The target is a DUF86 domain-containing protein from Methanospirillum.

Target sequence: MRSWILYLHDINEAISLISEFIDDLTLEEFSHDKKTMSAVRDQIMIIGEAVNHLPNEILSEYPGIPWRDIVGMRNVLVHSYFRTDPELLFLVATERLVSLSPIIISMISKYSP

Starting minibinder: HPSRKELKEMADKIIDELKKREKKLKAKGKLSDRTKKVLDFIYKKVDSFFESDDDDDDDLDEAYNYLMQIDHLKFFLQ

The two are predicted to dock like this:
């Protein structure tokens, strides 16, 4: 097994956890739920770290995915979180990261032995 | 940070871009009610930075930091 494939599994699990943590929360409910915000932020940081370990050759096969922005979002969201901007965290979590799951699953299928 | 005038020009550009992306998502049937409400919250918050002419440097720093985060995150609204 190629060692970097384990990071694809980490990404997929983190996306699944984010979806579970947010479930049907509204922005207002999320904004008052510091435990859930912390858990979501941790999973987003795990995704960024995992993407940073993927080979550039593999990333280049999926140019429609904003890999550079995904890796960098932990810096943006750490500043946002500590300055109480939960709407930015919620936006990333609810619309875009969940949409990556089918693509990550496809990559796992393609590159797994 | 940029001047208040420069920040207002930045804000106008960034909000215009977000509204264009929102319109595209709506046209594709991919604009959830939750996303619509978040975008409306963002638009209102940005407008609030410029409702008074008597901003201090800390207020302008806050506005600048918020705008930079939005500008970075807009790529997630495709």
């Amino acid at each position: 097994m190629r060692s970097w494939i384990l990071y694809l599994h980490d990404i997929n699990e983190a996306i699944s956890l984010i979806s579970e943590f947010i479930d049907d929360l509204t922005l207002e409910e999320f904004s008052h739920d510091k435990k859930t915000m912390s858990a979501v932020r941790d999973q987003i940081m795990i995704i960024g770290e995992a993407v940073n370990h993927l080979p550039n050759e593999i990333l280049s096969e999926y140019p429609g995915i904003p890999w550079r922005d995904i890796v960098g979002m932990r810096n943006v969201l750490v500043h946002s979180y500590f300055r109480t901007d939960p709407e930015l965290l919620f936006l990333v979590a609810t619309e875009r990261l969940v949409s990556l799951s089918p693509i990550i699953i496809s990559m796992i299928s393609k590159y797994s032995p | 940070h940029p001047s208040r005038k420069e920040l207002k020009e930045m804000a106008d550009k960034i909000i215009d871009e977000l509204k264009k992306r929102e319109k595209k998502l709506k046209a594709k049937g991919k604009l959830s009610d939750r996303t619509k409400k978040v975008l409306d919250f963002i638009y209102k918050k940005v407008d609030s930075f410029f409702e008074s002419d008597d901003d201090d440097d800390d207020d302008l720093d806050e506005a600048y930091n918020y705008l930079m985060q939005i500008d970075h995150l807009k790529f997630f609204l495709q």

All structures and binding outcomes described here are computed predictions, not measurements.

The first step applies F41L+Q69Y to the starting design, our initial template, and is expected to hurt binding severely. In the template, binder F41 on helix 2 lies against target L27 and E87, while binder Q69 on helix 3 meets target V76 and L88. The variant cannot be placed reliably on the target. Lost contact at 41 and crowding at 69 are both conceivable, and the template stays.

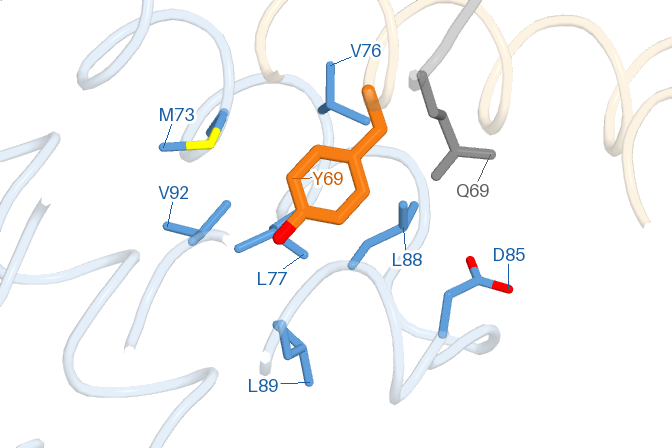
Binder edit Q69Y, with the old side chain in gray, the new one in orange, and target residues including V76, D85 and L88 in blue. These views use one predicted model apiece and draw its polar contacts as dashes; the text counts only contacts that most of the models share.

Next comes R34E+Q69E+L77M, which is expected to hurt badly. Binder R34 normally hydrogen bonds to the target backbone at D23 and L25 and leans on target F90, while binder L77 touches target L91. No dependable complex emerges. Adding carboxylates opposite an acidic surface may cause repulsion, though no edit is tested alone.

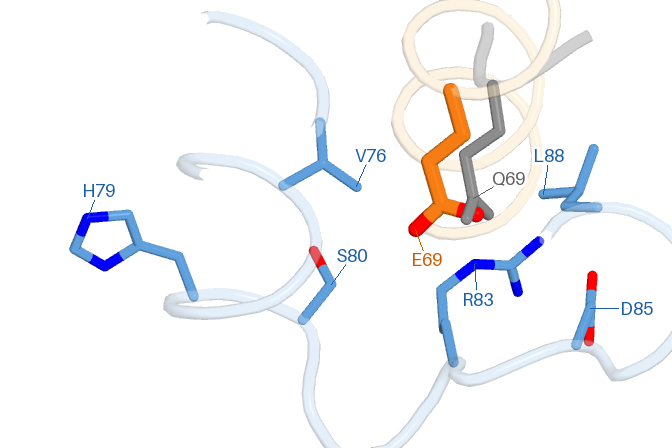
Binder edit Q69E beside target V76, R83, D85 and L88.

With K45N+F76D, binding is expected to be hurt greatly. The template's K45 forms salt bridges with target D85 and E87, and its F76 sits among target D69, I70, M73 and R96. The variant's placement is uncertain, but it gives up a complementary charge and trades an aromatic ring for an acid that is costly to bury. Either could account for the loss.

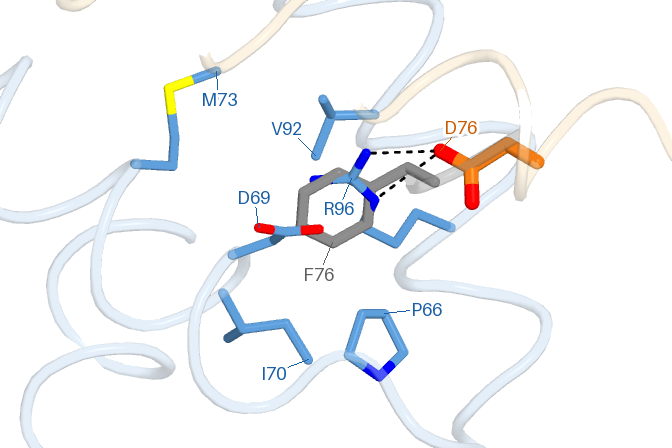
Binder edit F76D among target D69, I70, M73 and R96.

T35K+Y66K+L73W is also expected to hurt sharply. Before the edits, binder T35 hydrogen bonds to target E95, binder Y66 covers target D85, E87 and L88, and binder L73 meets target L88 and V92. There is no trustworthy new arrangement to inspect. Tryptophan may be too bulky, and positive charge may be a poor substitute for a close fit, even near acids.

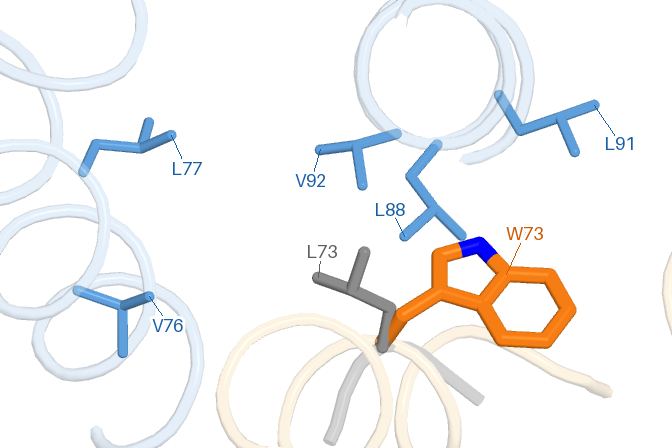
Binder edit L73W facing target L88, L91 and V92.

The pair V38S+L73V is expected to help, and it becomes the template. Binder V38 touches target L27, E87, F90 and L91, whereas serine keeps only L91. At binder position 73, valine reaches target M73, L91 and V92. Elsewhere, binder T35 gains target L91 and binder H72 gains a hydrogen bond to target D69, although binder S32 loses its bond to target E95. Smaller side chains may let the helices settle more comfortably, but the credit belongs to the pair.

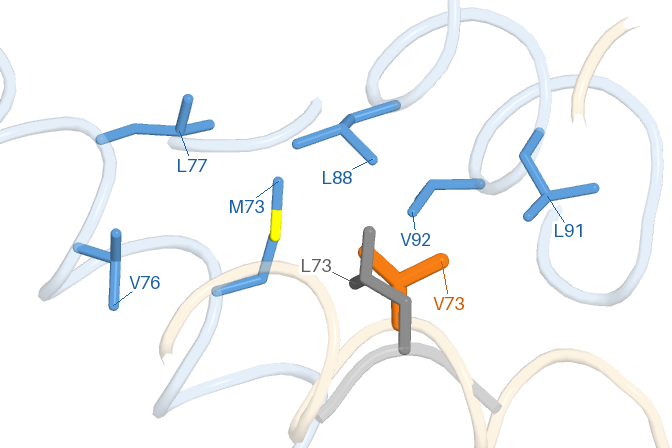
Binder edit L73V with target M73, L88, L91 and V92.

On this new template, R34Q+T35S is expected to hurt. Binder R34 hydrogen bonds to the target backbone at D23, D24 and L25; glutamine bonds to the backbone of target L27 instead. Serine at 35 preserves the bond to target E95 but lacks threonine's methyl group and loses target L91. Both edits remain polar, yet each gives up a specific interaction that may matter.

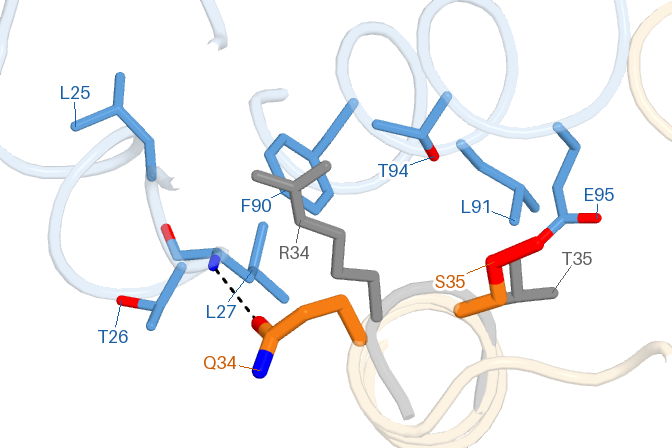
Binder edits R34Q+T35S near target L25, L27, F90, L91 and E95.

The next step, K37A+F41A+L77V, is expected to help and is carried forward. Binder K37 only grazes target L27, whereas alanine rests against it. Binder A41 keeps target E87 while relinquishing L27, and binder V77 keeps target L91 while relinquishing E95. The contacts alone do not explain the gain. Alanine favors helices, so a steadier, less bulky helix 2 is one possibility.

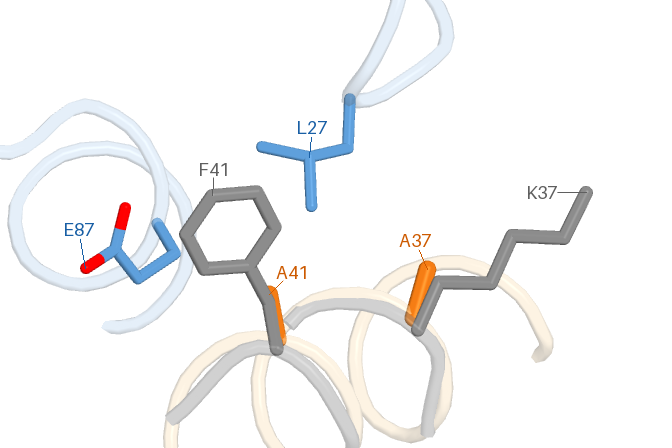
Binder edits K37A+F41A opposite target L27 and E87.

Y66L+F75Y+F76Y is expected to hurt considerably. Leucine at 66 loses tyrosine's hydrogen bond to target E87 and scarcely reaches target D85 and L88. Binder Y75 still lies against target D69, while binder Y76 retains target V92, R96 and L97 but loses D69 and I70. Removing the ring and hydroxyl at 66 is a plausible cause, though the shift at 76 could contribute.

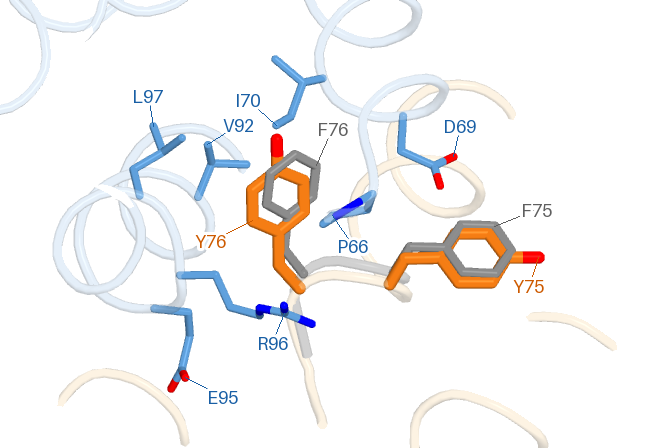
Binder edits F75Y+F76Y with target D69, I70, V92, R96 and L97.

R4K+R34K+F75N is expected to make little difference, so the template is kept. Binder position 4 has no lasting contact with the target in either form. Lysine at 34 still donates hydrogen bonds to the target backbone, now at I22, D23 and L25, and asparagine at 75 adds one to target D69. These edits appear tolerated, although opposing effects could be cancelling.

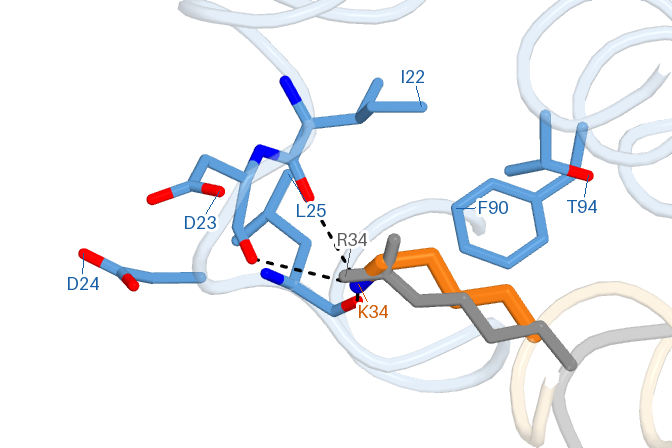
Binder edit R34K beside target I22, D23, L25 and F90.

The combination R34K+A37K+S38V is expected to hurt a great deal. Here binder K34 bonds to the target backbone only at L25, and binder K37 largely lets go of target L27. Valine at 38 regains target E87 and F90, but binder T35 loses target L91, binder A41 loses target E87, and binder H72 loses its bond to target D69. Since K34 was tolerated in the previous step, suspicion falls on the restored bulk at 37 and 38.

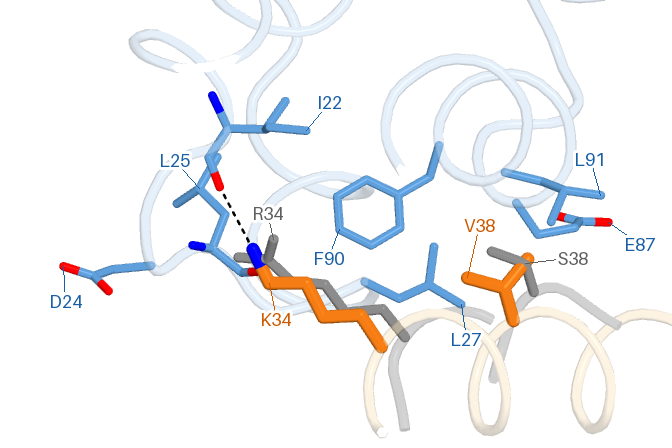
Binder edits R34K+S38V with target L25, L27, E87, F90 and L91.

S38E+Q69Y+H72T is expected to hurt severely. In the template, S38 sits against target L91, Q69 contacts target V76 and L88 and bonds to D85, and H72 bonds to target D69. The variant has no convincing bound structure. Glutamate at 38 may be too long and too near target E87, and Q69Y again features in a large loss, but neither is isolated.

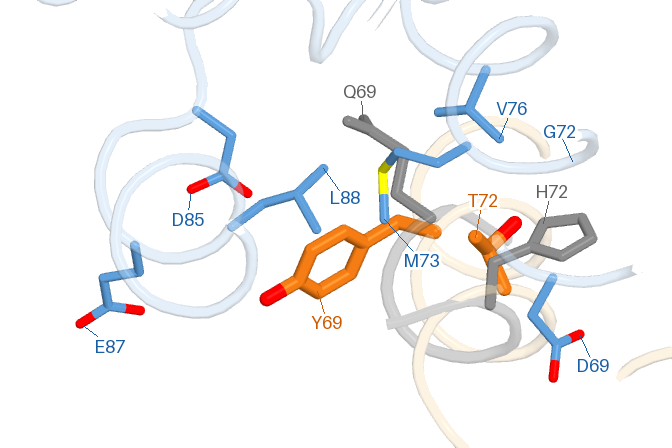
Binder edits Q69Y+H72T near target D69, G72, V76, D85 and L88.

E62R+I70A+F75N is expected to help, giving a new template. Binder position 62 surrenders its salt bridge with target R83, and position 70 remains at the fringe of target L88. Asparagine at 75 hydrogen bonds to target D69, which phenylalanine cannot do. Binder H72 also gains target M73, and binder F76 gains target P66. A donor suits the aspartate, but F75N appeared earlier in a neutral step, so it cannot take sole credit.

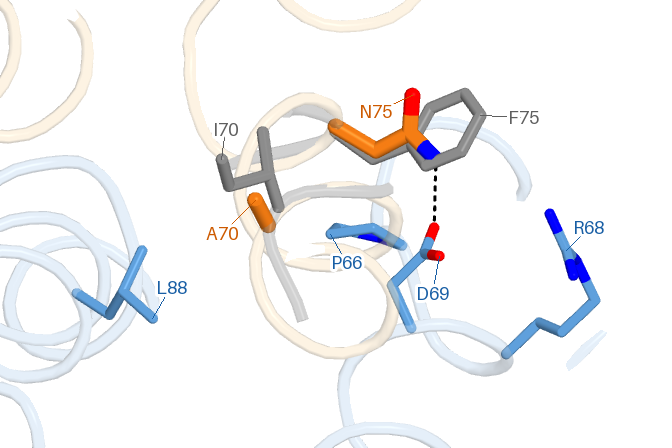
Binder edits I70A+F75N with target P66, R68, D69 and L88.

From there, R62Y+Y66D+N75S is expected to hurt substantially. Binder Y62 engages target R83, and binder S75 maintains the hydrogen bond to target D69. Aspartate at 66 forms a salt bridge with target R83, but it abandons tyrosine's contacts with target E87 and L88 and approaches the like-charged target D85. That repulsion and the missing ring probably outweigh the new interactions.

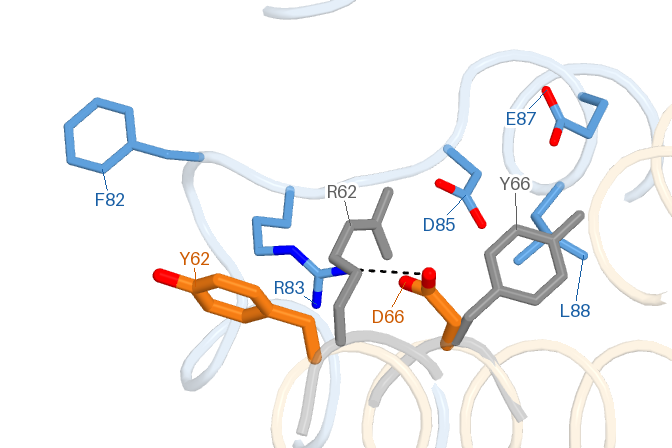
Binder edits R62Y+Y66D beside target R83, D85, E87 and L88.

For K45N+A70F+H72M, the expectation is that the edits hurt badly. Asparagine at 45 replaces the salt bridges to target D85 and E87 with a hydrogen bond to E87. Methionine at 72 leaves target D69, G72 and M73 for V76, while binder F70, despite its size, still only brushes target L88. Weaker pairing with the target's acids is a reasonable explanation.

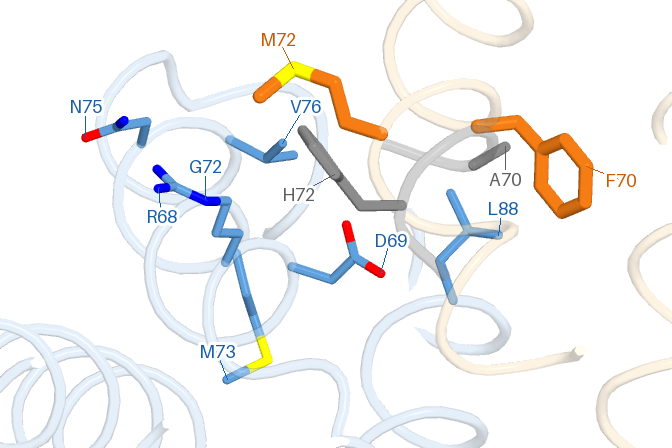
Binder edits A70F+H72M with target D69, G72, M73, V76 and L88.

Now consider S38E+K45Q+R62Q, which is expected to hurt heavily. The template's S38 touches target L91, its K45 pairs with target D85 and E87, and its R62 hardly reaches target R83. The new contacts cannot be assigned with confidence. Every edit makes the binder more negative, which likely suits this acidic surface poorly.

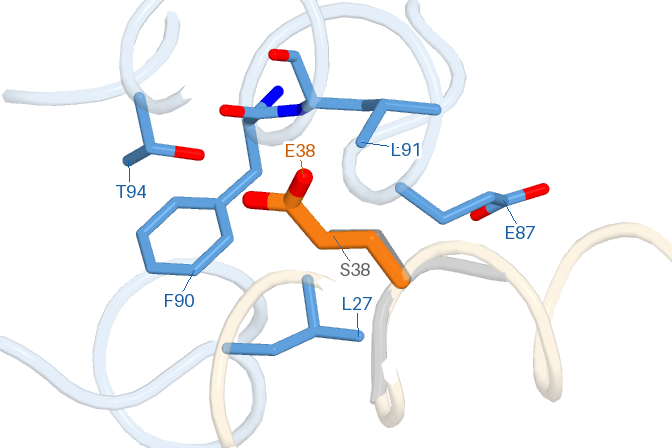
Binder edit S38E, with the variant overlaid on the template's pose, near target L27, E87, F90 and L91.

L39K+N75T is expected to hurt markedly. Lysine at 39 makes fuller contact with target L91 than leucine does, but brings a charge to a nonpolar neighbor. Threonine at 75 stays against target D69 without asparagine's hydrogen bond, and binder V73 loses target M73. Either a partly buried charge or the missing bond could be responsible.

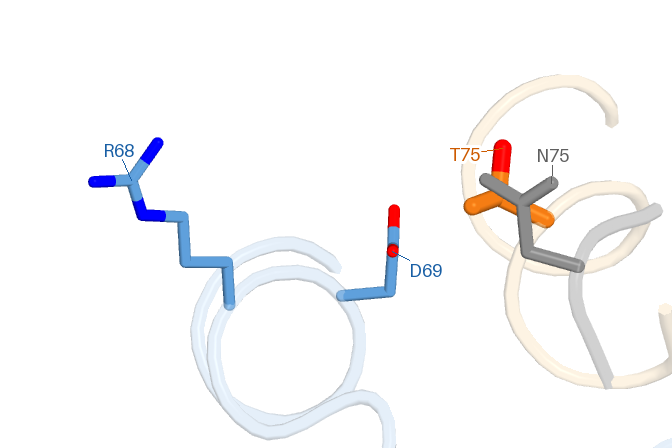
Binder edit N75T next to target R68 and D69.

With N65E+F76Y, binding is expected to stay about level, and the template stands. Binder position 65 remains peripheral, skimming target H79 in place of V76 and S80. Tyrosine at 76 loses target P66 and M73 but holds D69, I70, V92, R96 and L97. Either ring seems acceptable here, which strengthens the case against Y66L in the earlier step containing F76Y.

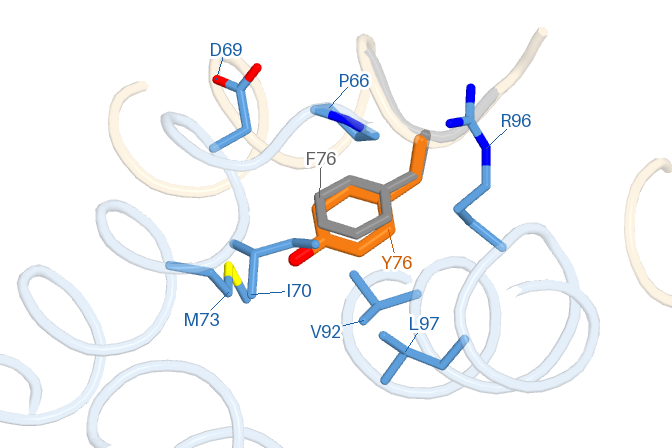
Binder edit F76Y among target D69, I70, V92, R96 and L97.

L25W+R34L+T35N is expected to hurt greatly. Tryptophan at 25 makes fuller contact with target E95, and asparagine at 35 hydrogen bonds to target T94 and E95. Leucine at 34 keeps target F90, but its side chain cannot bond to the target backbone at D23 and L25. Losing that attachment plausibly costs more than the additions supply.

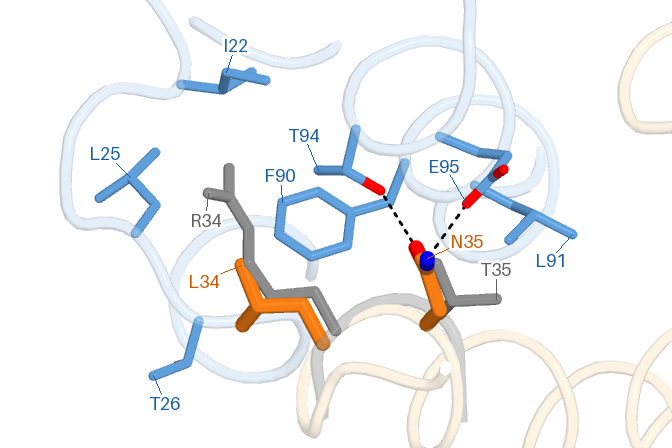
Binder edits R34L+T35N with target L25, F90, T94 and E95.

The best design overall carries K37A+V38S+F41A+E62R+I70A+L73V+F75N+L77V. It is predicted to bind far better than the starting design, with a confidently modelled interface.

Final sequence: HPSRKELKEMADKIIDELKKREKKLKAKGKLSDRTKASLDAIYKKVDSFFESDDDDDDDLDRAYNYLMQADHVKNFVQ

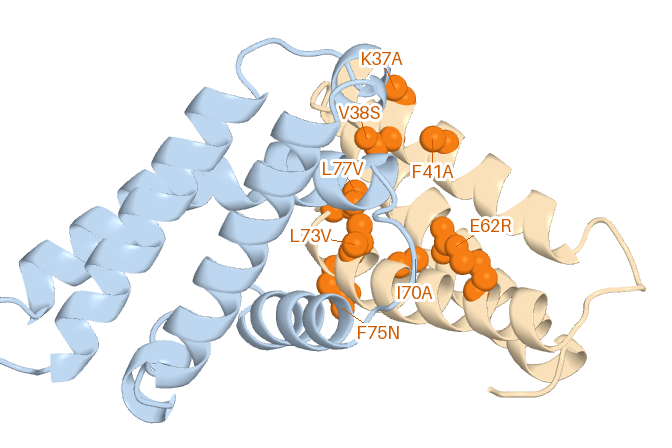
The final complex, with the target in pale blue, the binder in pale orange, and side chains that differ from the start as orange spheres.

The predictions favor a binder that covers the target's nonpolar L88, L91 and V92 while offering hydrogen bonds and positive charge to the surrounding acids. Because edits came in groups, individual preferences are inferred. On binder helix 2, position 34 favors a long, positive donor such as arginine for the target backbone around D23 to L25. Binder T35 serves both target L91 and E95, and binder K45 pairs with target D85 and E87. Between them, positions 37, 38 and 41 do best small.

On binder helix 3, the favored pattern is tyrosine at 66 over target D85, E87 and L88, glutamine at 69 against target V76, and a compact valine at 73. Binder H72 and N75 supply hydrogen bonds to target D69, and an aromatic ring at 76 fills the space by target I70, V92 and R96.

The predictions disfavor acids at binder positions 34, 38, 66, 69 and 76, extra bulk at 38, 69 and 73, and removal of binder K45 or Y66, even when new contacts appear in exchange.